Engineer: The target is the Trichome birefringence-like C-terminal domain-containing protein from Mesangiospermae.

Target sequence: MTAILIIRWGPDKFPKETPLVFYRGGKPIEPPLGIFDGLKVVVKSMSSYIEREVPSTTMKLWRTQSPRHFEGGEWDHNGSCLSKRLLEEHELDSWFDPRFGGVNKEARLVNSVIEEALVGTDIQLLNLTYMSEFRADAHPAIWLGKKDAVAVWGQDCMHWCLPGVPDAWVDILTARILHYFKQGNG

Starting minibinder: MIKIMILEPDFEGDKEGRIKVTMDANNKEAMEFAKKMAIDVFEAKEENIKIKDYGDGTYSVIFYLVEN

Computed backbone of the complex, before any changes:
């Protein structure tokens, strides 16, 4: 059996009108945790629970959060989704690292917290982010014609076309599972 | 036989969380595990948990995070 864990996390999930409050032992944590410190607590709690409640013979994978491909700003800051092309390796930091002007910073930040929290667990990281960062070309649009025919509100650089990048993720996952069982696990 | 259980916690809107579960047919055990995880990890109250069955072997365990 294989257990796959995925978490979707970011500031867009917890706006100021619906803030997340973190608890320990039934009581609110004081002072309140920031959203990424809270993520670390959640990932640690989930991983501890999974290690305790899921048999050691079960393969355990945590899939990384996939990147977004906005330009000029995120989806909520007038970002655009017009560069539908394969990126090159030297471009990646300028898209995803805020030190180099990247606006799509959250997947790498979330994944860093996840990776750190999994150290010492039997849960393996399924890193699908790096290969997906290249694929600015793989997102849907409402119109399939000229980019001028696509309304700004119809742009979608958060979701993936099918077939496409998710099929590559399935291939990688399948190879990881087959390799695990070849080693006599499971 | 390889069995895959996908657990996808997600949080949307005011005070609502969900755990999307994907498994093969007759995956009541995976759904019950996700329900238990909502209670034990996210401190959901069992009386506030709802199950949405999508009819294709996927479920959502829907719970509220606030209002003890």
């Amino acid at each position: 059996m294989t257990a796959i864990l995925i978490i979707r996390w970011g500031p867009d999930k917890f706006p100021k009108e619906t803030p997340l409050v973190f608890y320990r032992g039934g009581k609110p944590i004081e002072p309140p945790l920031g959203i990424f410190d809270g993520l670390k607590v959640v990932v640690k709690s989930m991983s501890s629970y999974i290690e305790r409640e899921v048999p050691s013979t079960t393969m355990k994978l945590w899939r990384t959060q996939s990147p977004r491909h906005f330009e000029g700003g995120e989806w909520d800051h007038n970002g655009s989704c017009l560069s539908k092309r394969l990126l090159e390796e030297h471009e990646l930091d300028s898209w995803f690292d805020p030190r180099f002007g990247g606006v799509n910073k959250e997947a790498r930040l979330v994944n860093s917290v996840i990776e750190e929290a999994l150290v010492g667990t039997d849960i393996q990281l399924l890193n699908l982010t790096y290969m997906s960062e290249f694929r600015a070309d793989a997102h849907p649009a409402i119109w399939l014609g000229k980019k001028d025919a696509v309304a700004v509100w119809g742009q979608d650089c958060m979701h993936w076309c099918l077939p496409g990048v998710p099929d590559a993720w399935v291939d990688i996952l399948t190879a990881r599972i087959l390799h695990y069982f070849k080693q006599g696990n499971g | 036989m390889i069995k895959i259980m996908i657990l996808e916690p997600d949080f949307e809107g005011d005070k609502e969380g969900r755990i999307k579960v994907t498994m093969d047919a007759n995956n009541k055990e995976a759904m019950e595990f996700a329900k238990k995880m909502a209670i034990d990890v996210f401190e959901a109250k069992e009386e506030n948990i709802k199950i949405k069955d999508y009819g294709d072997g996927t479920y959502s365990v829907i719970f509220y995070l606030v209002e003890n």

Analyst: All structures and outcomes here are computed rather than measured, with each effect judged by comparing how a structure prediction model scores the interfaces.

Engineer: What does Val66→Thr do in the binder?

Analyst: It is about level by the score, so the starting design remains the baseline. Neither side chain makes steady contact with the target from this loop. The pose shifts and binder Leu7 loses its packing against target Leu5, at no evident cost.

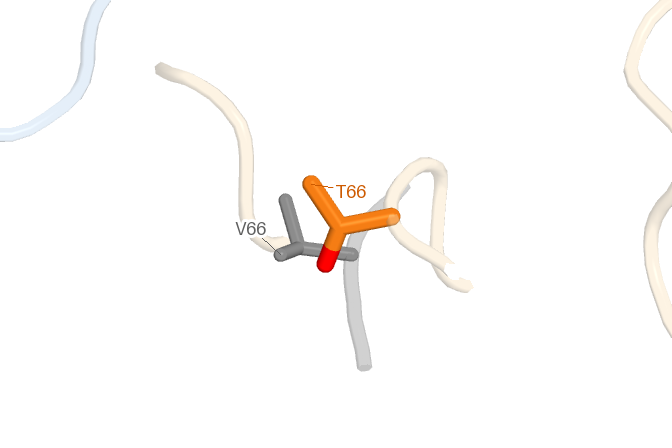
Val66→Thr, with the old side chain gray and the new one orange; target residues, blue in close-ups, are too distant to appear. Only one of the repeated predictions is pictured each time, with dashes for its possible hydrogen bonds; the text counts only contacts that most of the models share.

Engineer: And Leu7→Thr, in the first strand?

Analyst: That is far superior by the score and becomes the baseline. Both residues make backbone hydrogen bonds with target Ile4 and Ile6 and touch Leu5. Elsewhere, binder Phe11 gains contact with target Ile7, and binder Ile19 with target Phe14. Threonine is smaller and favors strands, which may help the paired chains settle together.

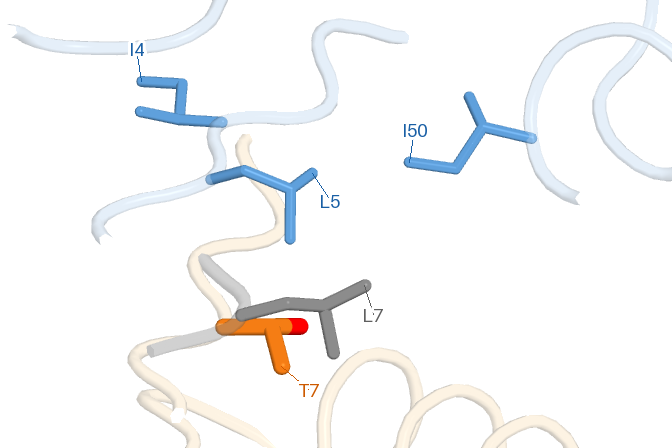
Leu7→Thr beside target Ile4, Leu5 and Ile50.

Engineer: How does Glu16→His fare?

Analyst: By the score it is inferior, and is dropped. The loop glutamate has no lasting target contact, and histidine only grazes target Thr18. The pose moves and binder Ile4 leaves target Ile177, which may matter more than the local swap.

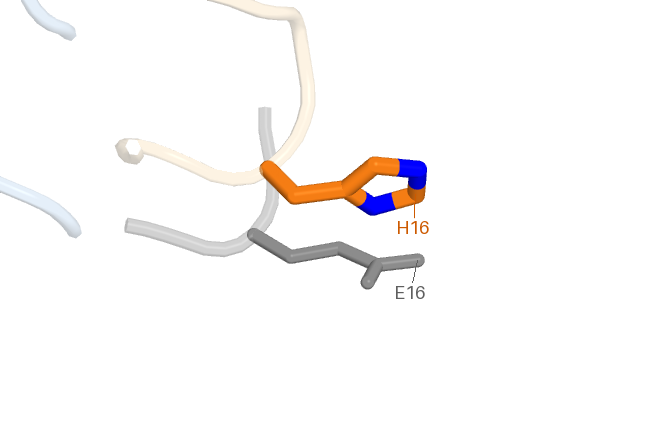
Glu16→His, with no target residue near enough to draw.

Engineer: What about Gly13→Met + Lys36→Trp?

Analyst: The pair is far inferior by the score. In the baseline, binder Gly13 forms a backbone hydrogen bond with target Lys13, and Lys36 in the binder's helix forms a salt bridge with target Glu53. The variant cannot be placed reliably. Crowding at the glycine or loss of the charge pair could be responsible.

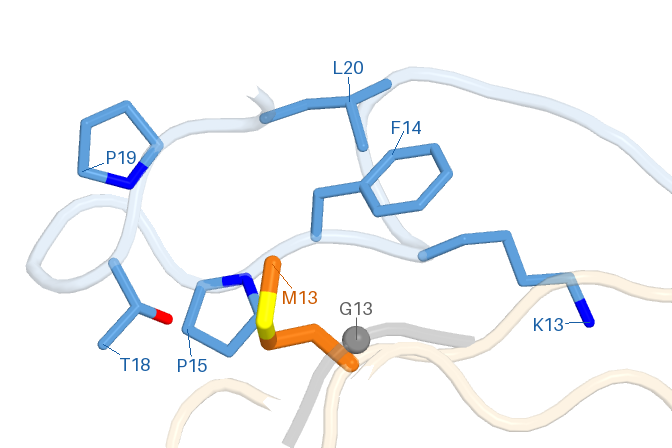
Gly13→Met laid onto the earlier pose, near target Lys13, Phe14, Pro15 and Leu20.

Engineer: What happens with Phe33→Trp + Glu67→Arg?

Analyst: This trial is far inferior by the score too. Binder Phe33 rests against target Tyr49, Ile50 and Val54, while binder Glu67 brushes target Tyr23. Tryptophan may be too large for that hydrophobic patch, but the new pose is uncertain and neither change is isolated.

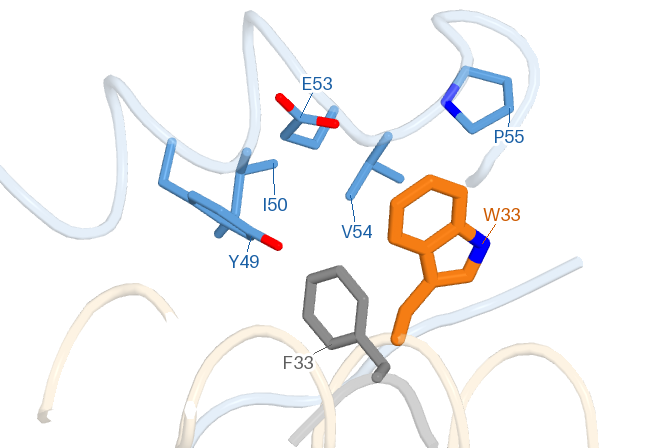
Phe33→Trp among target Tyr49, Ile50, Glu53 and Val54.

Engineer: And Pro9→Leu, back in the first strand?

Analyst: It is superior by the score and joins Thr7 in the baseline. Leucine keeps the backbone bond to target Arg8 and the packing against Met46, gives up contact with Leu5, and adds a backbone bond to target Ile6. Proline has no amide hydrogen to donate, so replacing it probably completes the strand pairing.

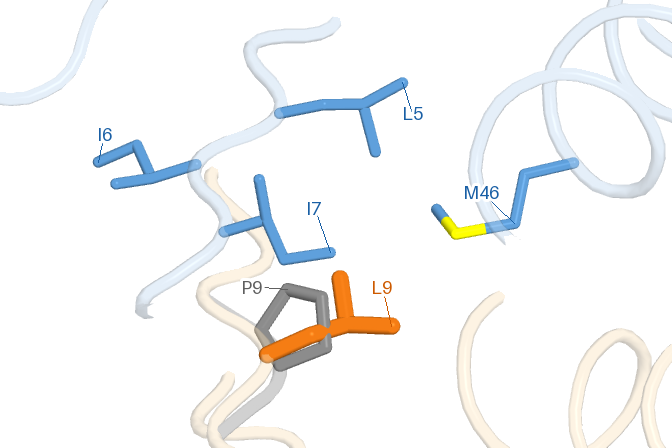
Pro9→Leu with target Leu5, Ile6, Ile7 and Met46.

Engineer: What comes of Met5→Phe + Thr7→Leu?

Analyst: A design far inferior by the score, so the baseline stands. Binder Phe5 keeps methionine's contacts and Leu7 touches target Leu5. However, binder Phe11 loses target Val42, and binder Ile19 loses target Phe14 and Phe22. Restoring leucine is a likely cause, given the earlier trial at that position, though phenylalanine may contribute.

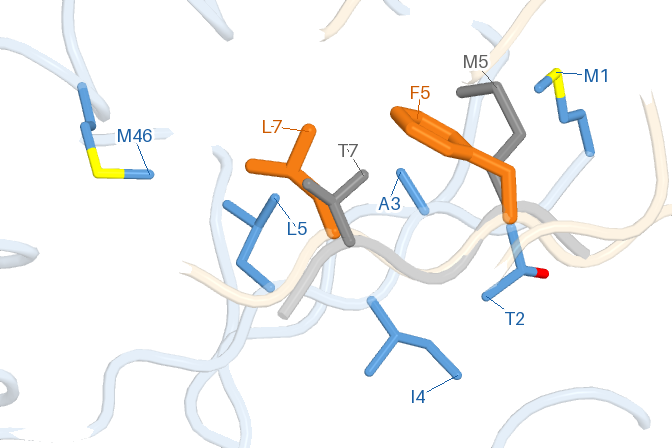
Met5→Phe + Thr7→Leu along target Met1 to Leu5, with Met46.

Engineer: How about Glu8→Arg + Lys36→Arg?

Analyst: Together they are inferior by the score. Binder Glu8 lies against target Ile6 and Arg8, so arginine there brings two positive charges together. Binder position 36 only skims target Tyr49 either way. Binder Lys3 and Met5 also lose backbone bonds to the target. Repulsion plausibly disturbs the strand, although the changes are not separated.

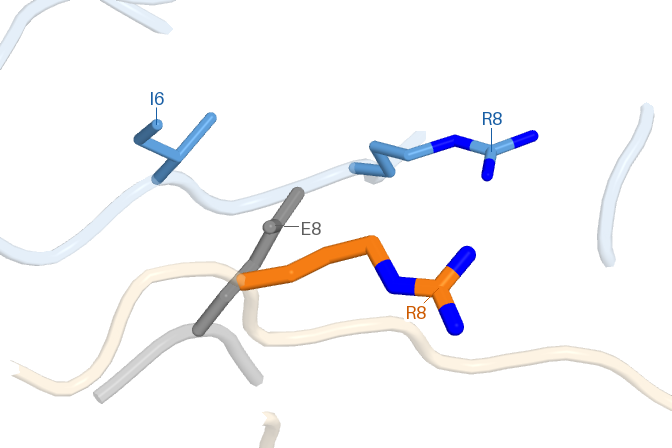
Glu8→Arg next to target Ile6 and Arg8.

Engineer: And Glu29→Pro + Asp40→Ala, both in the helix?

Analyst: The score is essentially unchanged, and neither is kept. Proline loses a faint contact with target Met1. Alanine still leans on target Tyr49 but lacks aspartate's hydrogen bond to it, suggesting that this bond is dispensable.

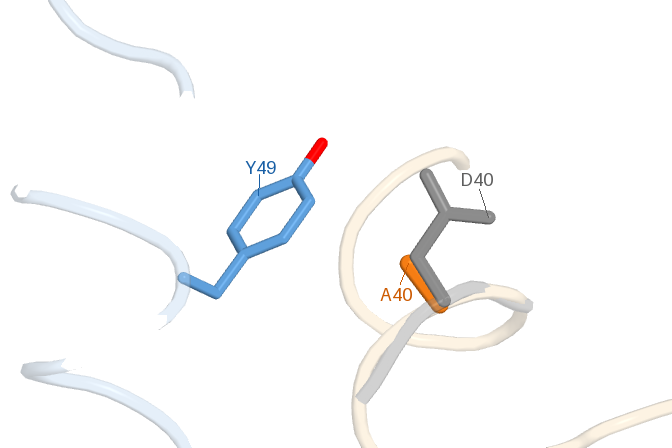
Asp40→Ala beside target Tyr49.

Engineer: What does Asp10→Glu + Glu16→Leu give?

Analyst: It comes out far inferior by the score. Binder Glu10 retains the salt bridge with target Lys13 and the contact with Arg8, while Leu16 loses a light touch on target Thr18. Binder Phe11 comes away from target Ile7 and Val42. The longer acid may displace its neighbor, but either change could carry the cost.

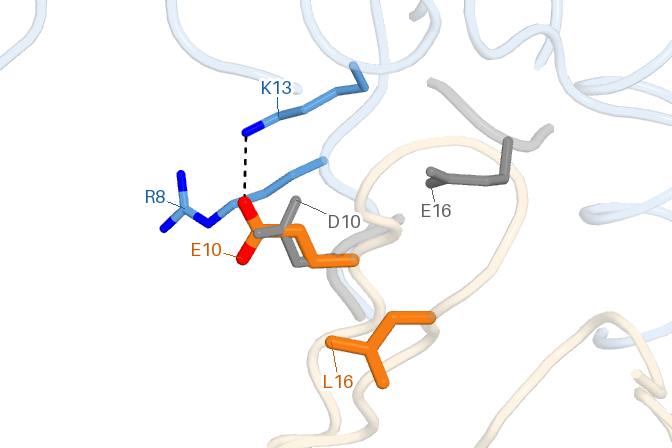
Asp10→Glu + Glu16→Leu, with target Arg8 and Lys13.

Engineer: What about Lys3→Tyr alone?

Analyst: Tyrosine is inferior by the score. Lysine lies against target Met1 and makes a backbone hydrogen bond with Thr2. The ring touches both target residues but the bond is gone, so extra packing apparently cannot replace pairing at this end of the strand.

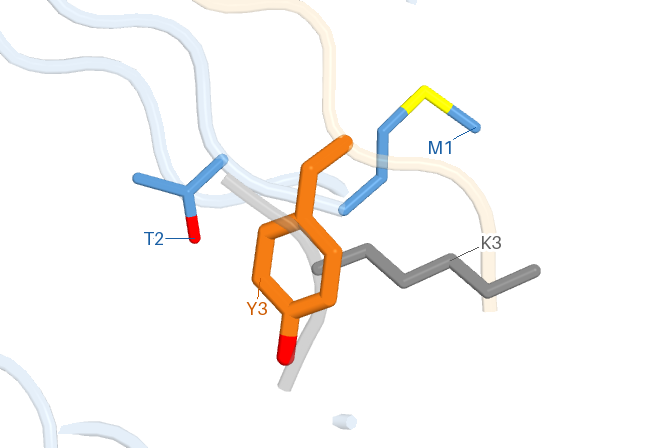
Lys3→Tyr beside target Met1 and Thr2.

Engineer: How does Asp40→Asn + Glu43→Tyr compare?

Analyst: The pair is superior by the score, and both enter the baseline. Asparagine stays against target Tyr49 without the hydrogen bond. In the loop, glutamate's hydrogen bonds to the backbone of target Gly25 and Gly26 give way to tyrosine packing against both. Binder Leu65 and Glu67 also gain contacts with target Tyr23. Glycines leave backbone exposed, which may suit a flat ring, but this trial cannot divide the credit.

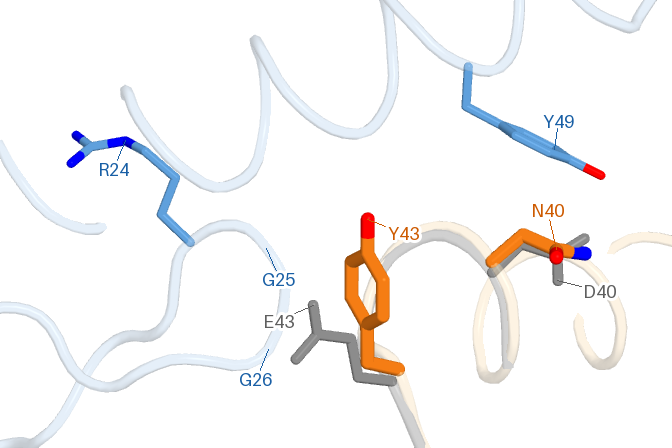
Asp40→Asn + Glu43→Tyr with target Arg24, Gly25, Gly26 and Tyr49.

Engineer: And Lys3→Ser?

Analyst: By the score, serine is inferior. It hardly reaches target Met1, and binder positions 3 and 5 both lose their backbone bonds to target Thr2. Since a ring and a short side chain each fall behind, lysine's long, flexible chain may help hold this end in place.

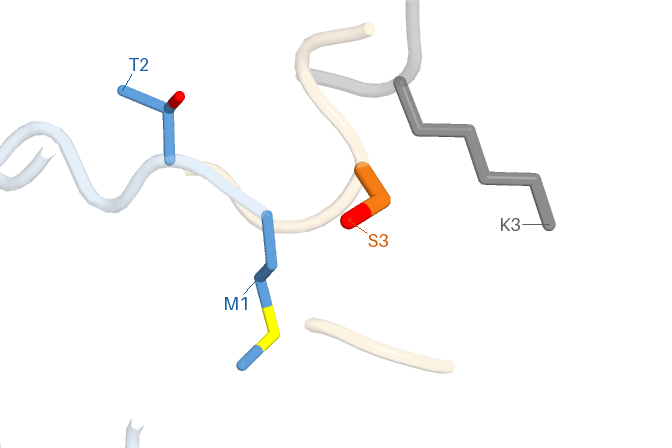
Lys3→Ser near target Met1 and Thr2.

Engineer: What does Gly17→Gln do in the second strand?

Analyst: It is far inferior by the score. Glycine's backbone bond with target Val21 disappears, and glutamine only brushes target Glu17 and Thr18. Binder Lys15 loses its bond to target Thr18, and binder Ile19 leaves target Phe22. There seems to be no room for this side chain in the original arrangement.

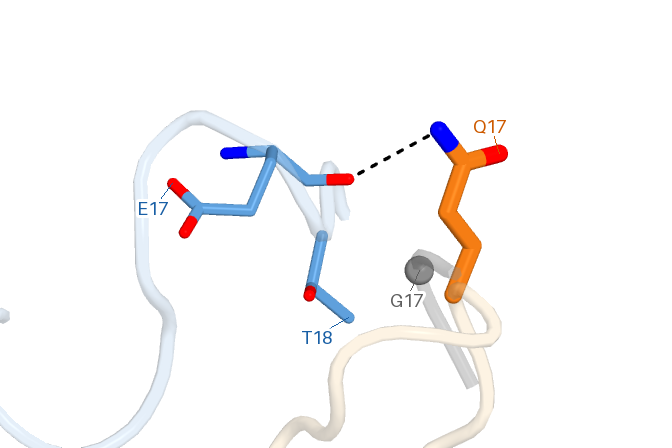
Gly17→Gln near target Glu17 and Thr18, with the old binder laid onto the new pose.

Engineer: And Asp14→Glu + Val66→Leu?

Analyst: Those make the design far inferior by the score. Binder position 14 grazes target Pro15 and Thr18 before and after, and position 66 stays marginal near target Tyr23. Binder Glu67 does lose its bond to target Tyr23 and its packing against Pro28, but the contacts do not clearly explain so large a drop.

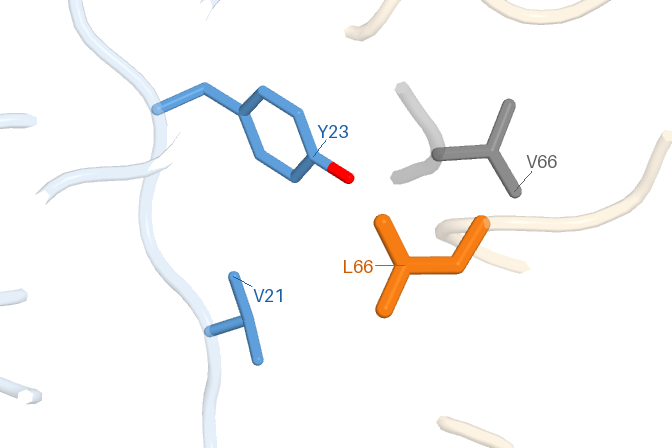
Val66→Leu beside target Val21 and Tyr23.

Engineer: What happens with Gly17→Leu + Phe42→Tyr?

Analyst: The result is far inferior by the score, with no trustworthy pose. In the baseline, binder Gly17 pairs with target Val21, and binder Phe42 sits against target Val42 and Met46. Crowding at position 17 would fit the glutamine result, though a hydroxyl in the hydrophobic patch could also hurt.

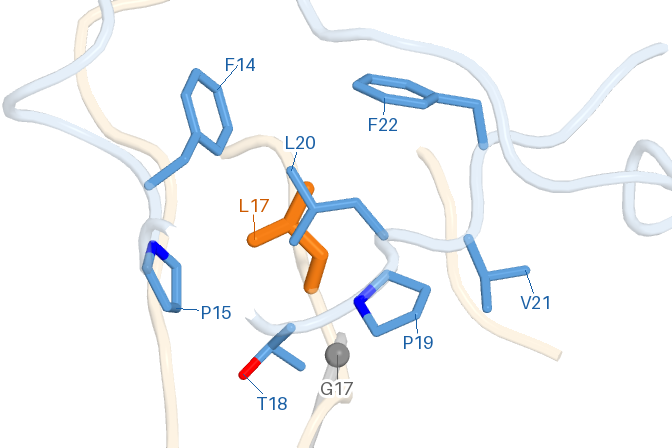
Gly17→Leu laid onto the earlier pose, near target Phe14, Leu20, Val21 and Phe22.

Engineer: How does Tyr43→Gln fare?

Analyst: Glutamine is inferior by the score, so tyrosine stays. Contact with target Gly26 remains, but that with Gly25 is lost. This single change supports the idea that the ring helps by covering both glycines.

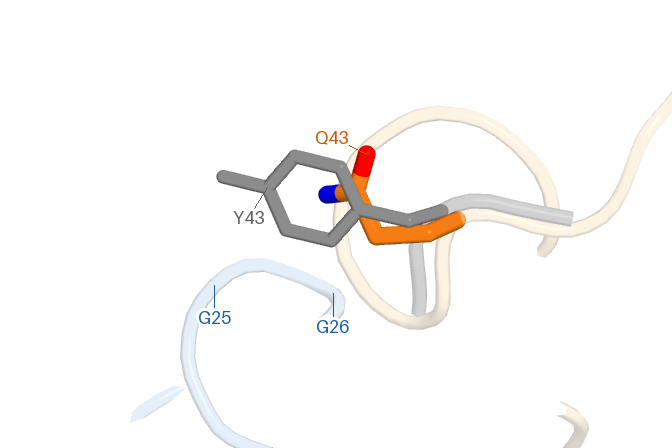
Tyr43→Gln against target Gly25 and Gly26.

Engineer: And Ile6→Trp, in the first strand?

Analyst: It is inferior by the score. Isoleucine touches target Ile4, and tryptophan also reaches target Ile6. Yet binder Lys15, Ile19 and Leu65 lose their respective contacts with target Thr18, Phe22 and Tyr23. The added bulk may pull the binder away from that loop.

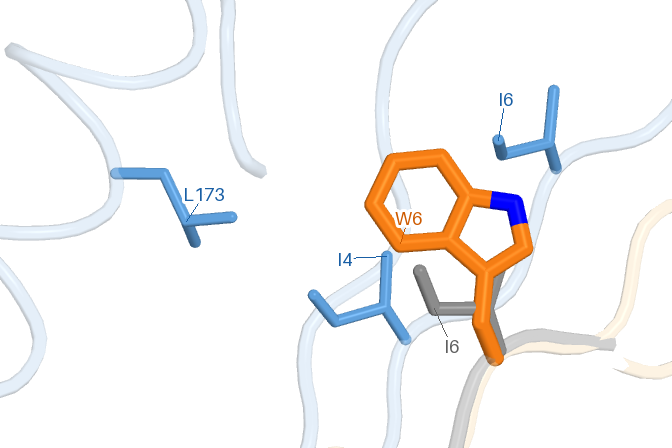
Ile6→Trp with target Ile4, Ile6 and Leu173.

Engineer: Which design is best overall?

Analyst: The one carrying Leu7→Thr + Pro9→Leu + Asp40→Asn + Glu43→Tyr. It is far superior to the start by the score, and its interface is predicted with confidence.

Final sequence: MIKIMITELDFEGDKEGRIKVTMDANNKEAMEFAKKMAINVFYAKEENIKIKDYGDGTYSVIFYLVEN

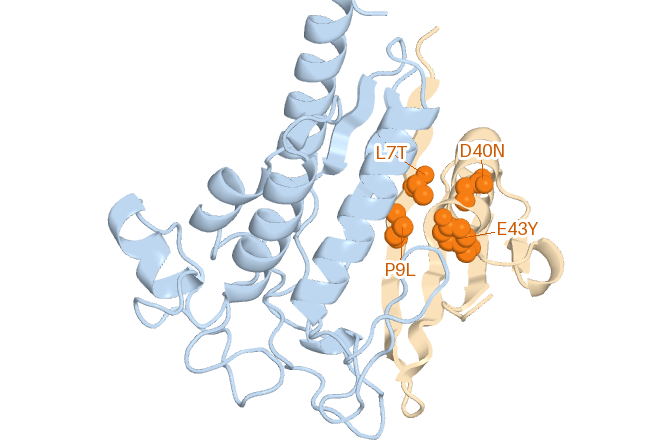
The final complex, with the target pale blue, the binder pale orange and side chains that differ from the start as orange spheres.

Engineer: What does this target want from a binder?

Analyst: The predictions favor a strand that pairs backbone to backbone with target Thr2 through Arg8. On the binder, that means flexible Lys3, moderately sized Ile6, compact Thr7 and a residue with a free backbone amide, such as leucine, at position 9. Acidic Glu8 and Asp10 meet target Arg8 and Lys13, while binder Phe11 nestles among target Ile7, Trp9, Phe14 and Val42.

On the binder's helix, hydrophobic Phe33, Met37, Val41 and Phe42 cover the target helix around Met46, Tyr49 and Ile50, and position 40 appears tolerant. Along the target's long loop, the predictions favor glycine at binder position 17, possibly at 13 too, and an aromatic ring at 43. They argue against proline at position 9, extra bulk at 6 or 7, and probably a positive charge facing target Arg8. A new local contact is not expected to help when it costs backbone pairing or loosens the hold on that loop.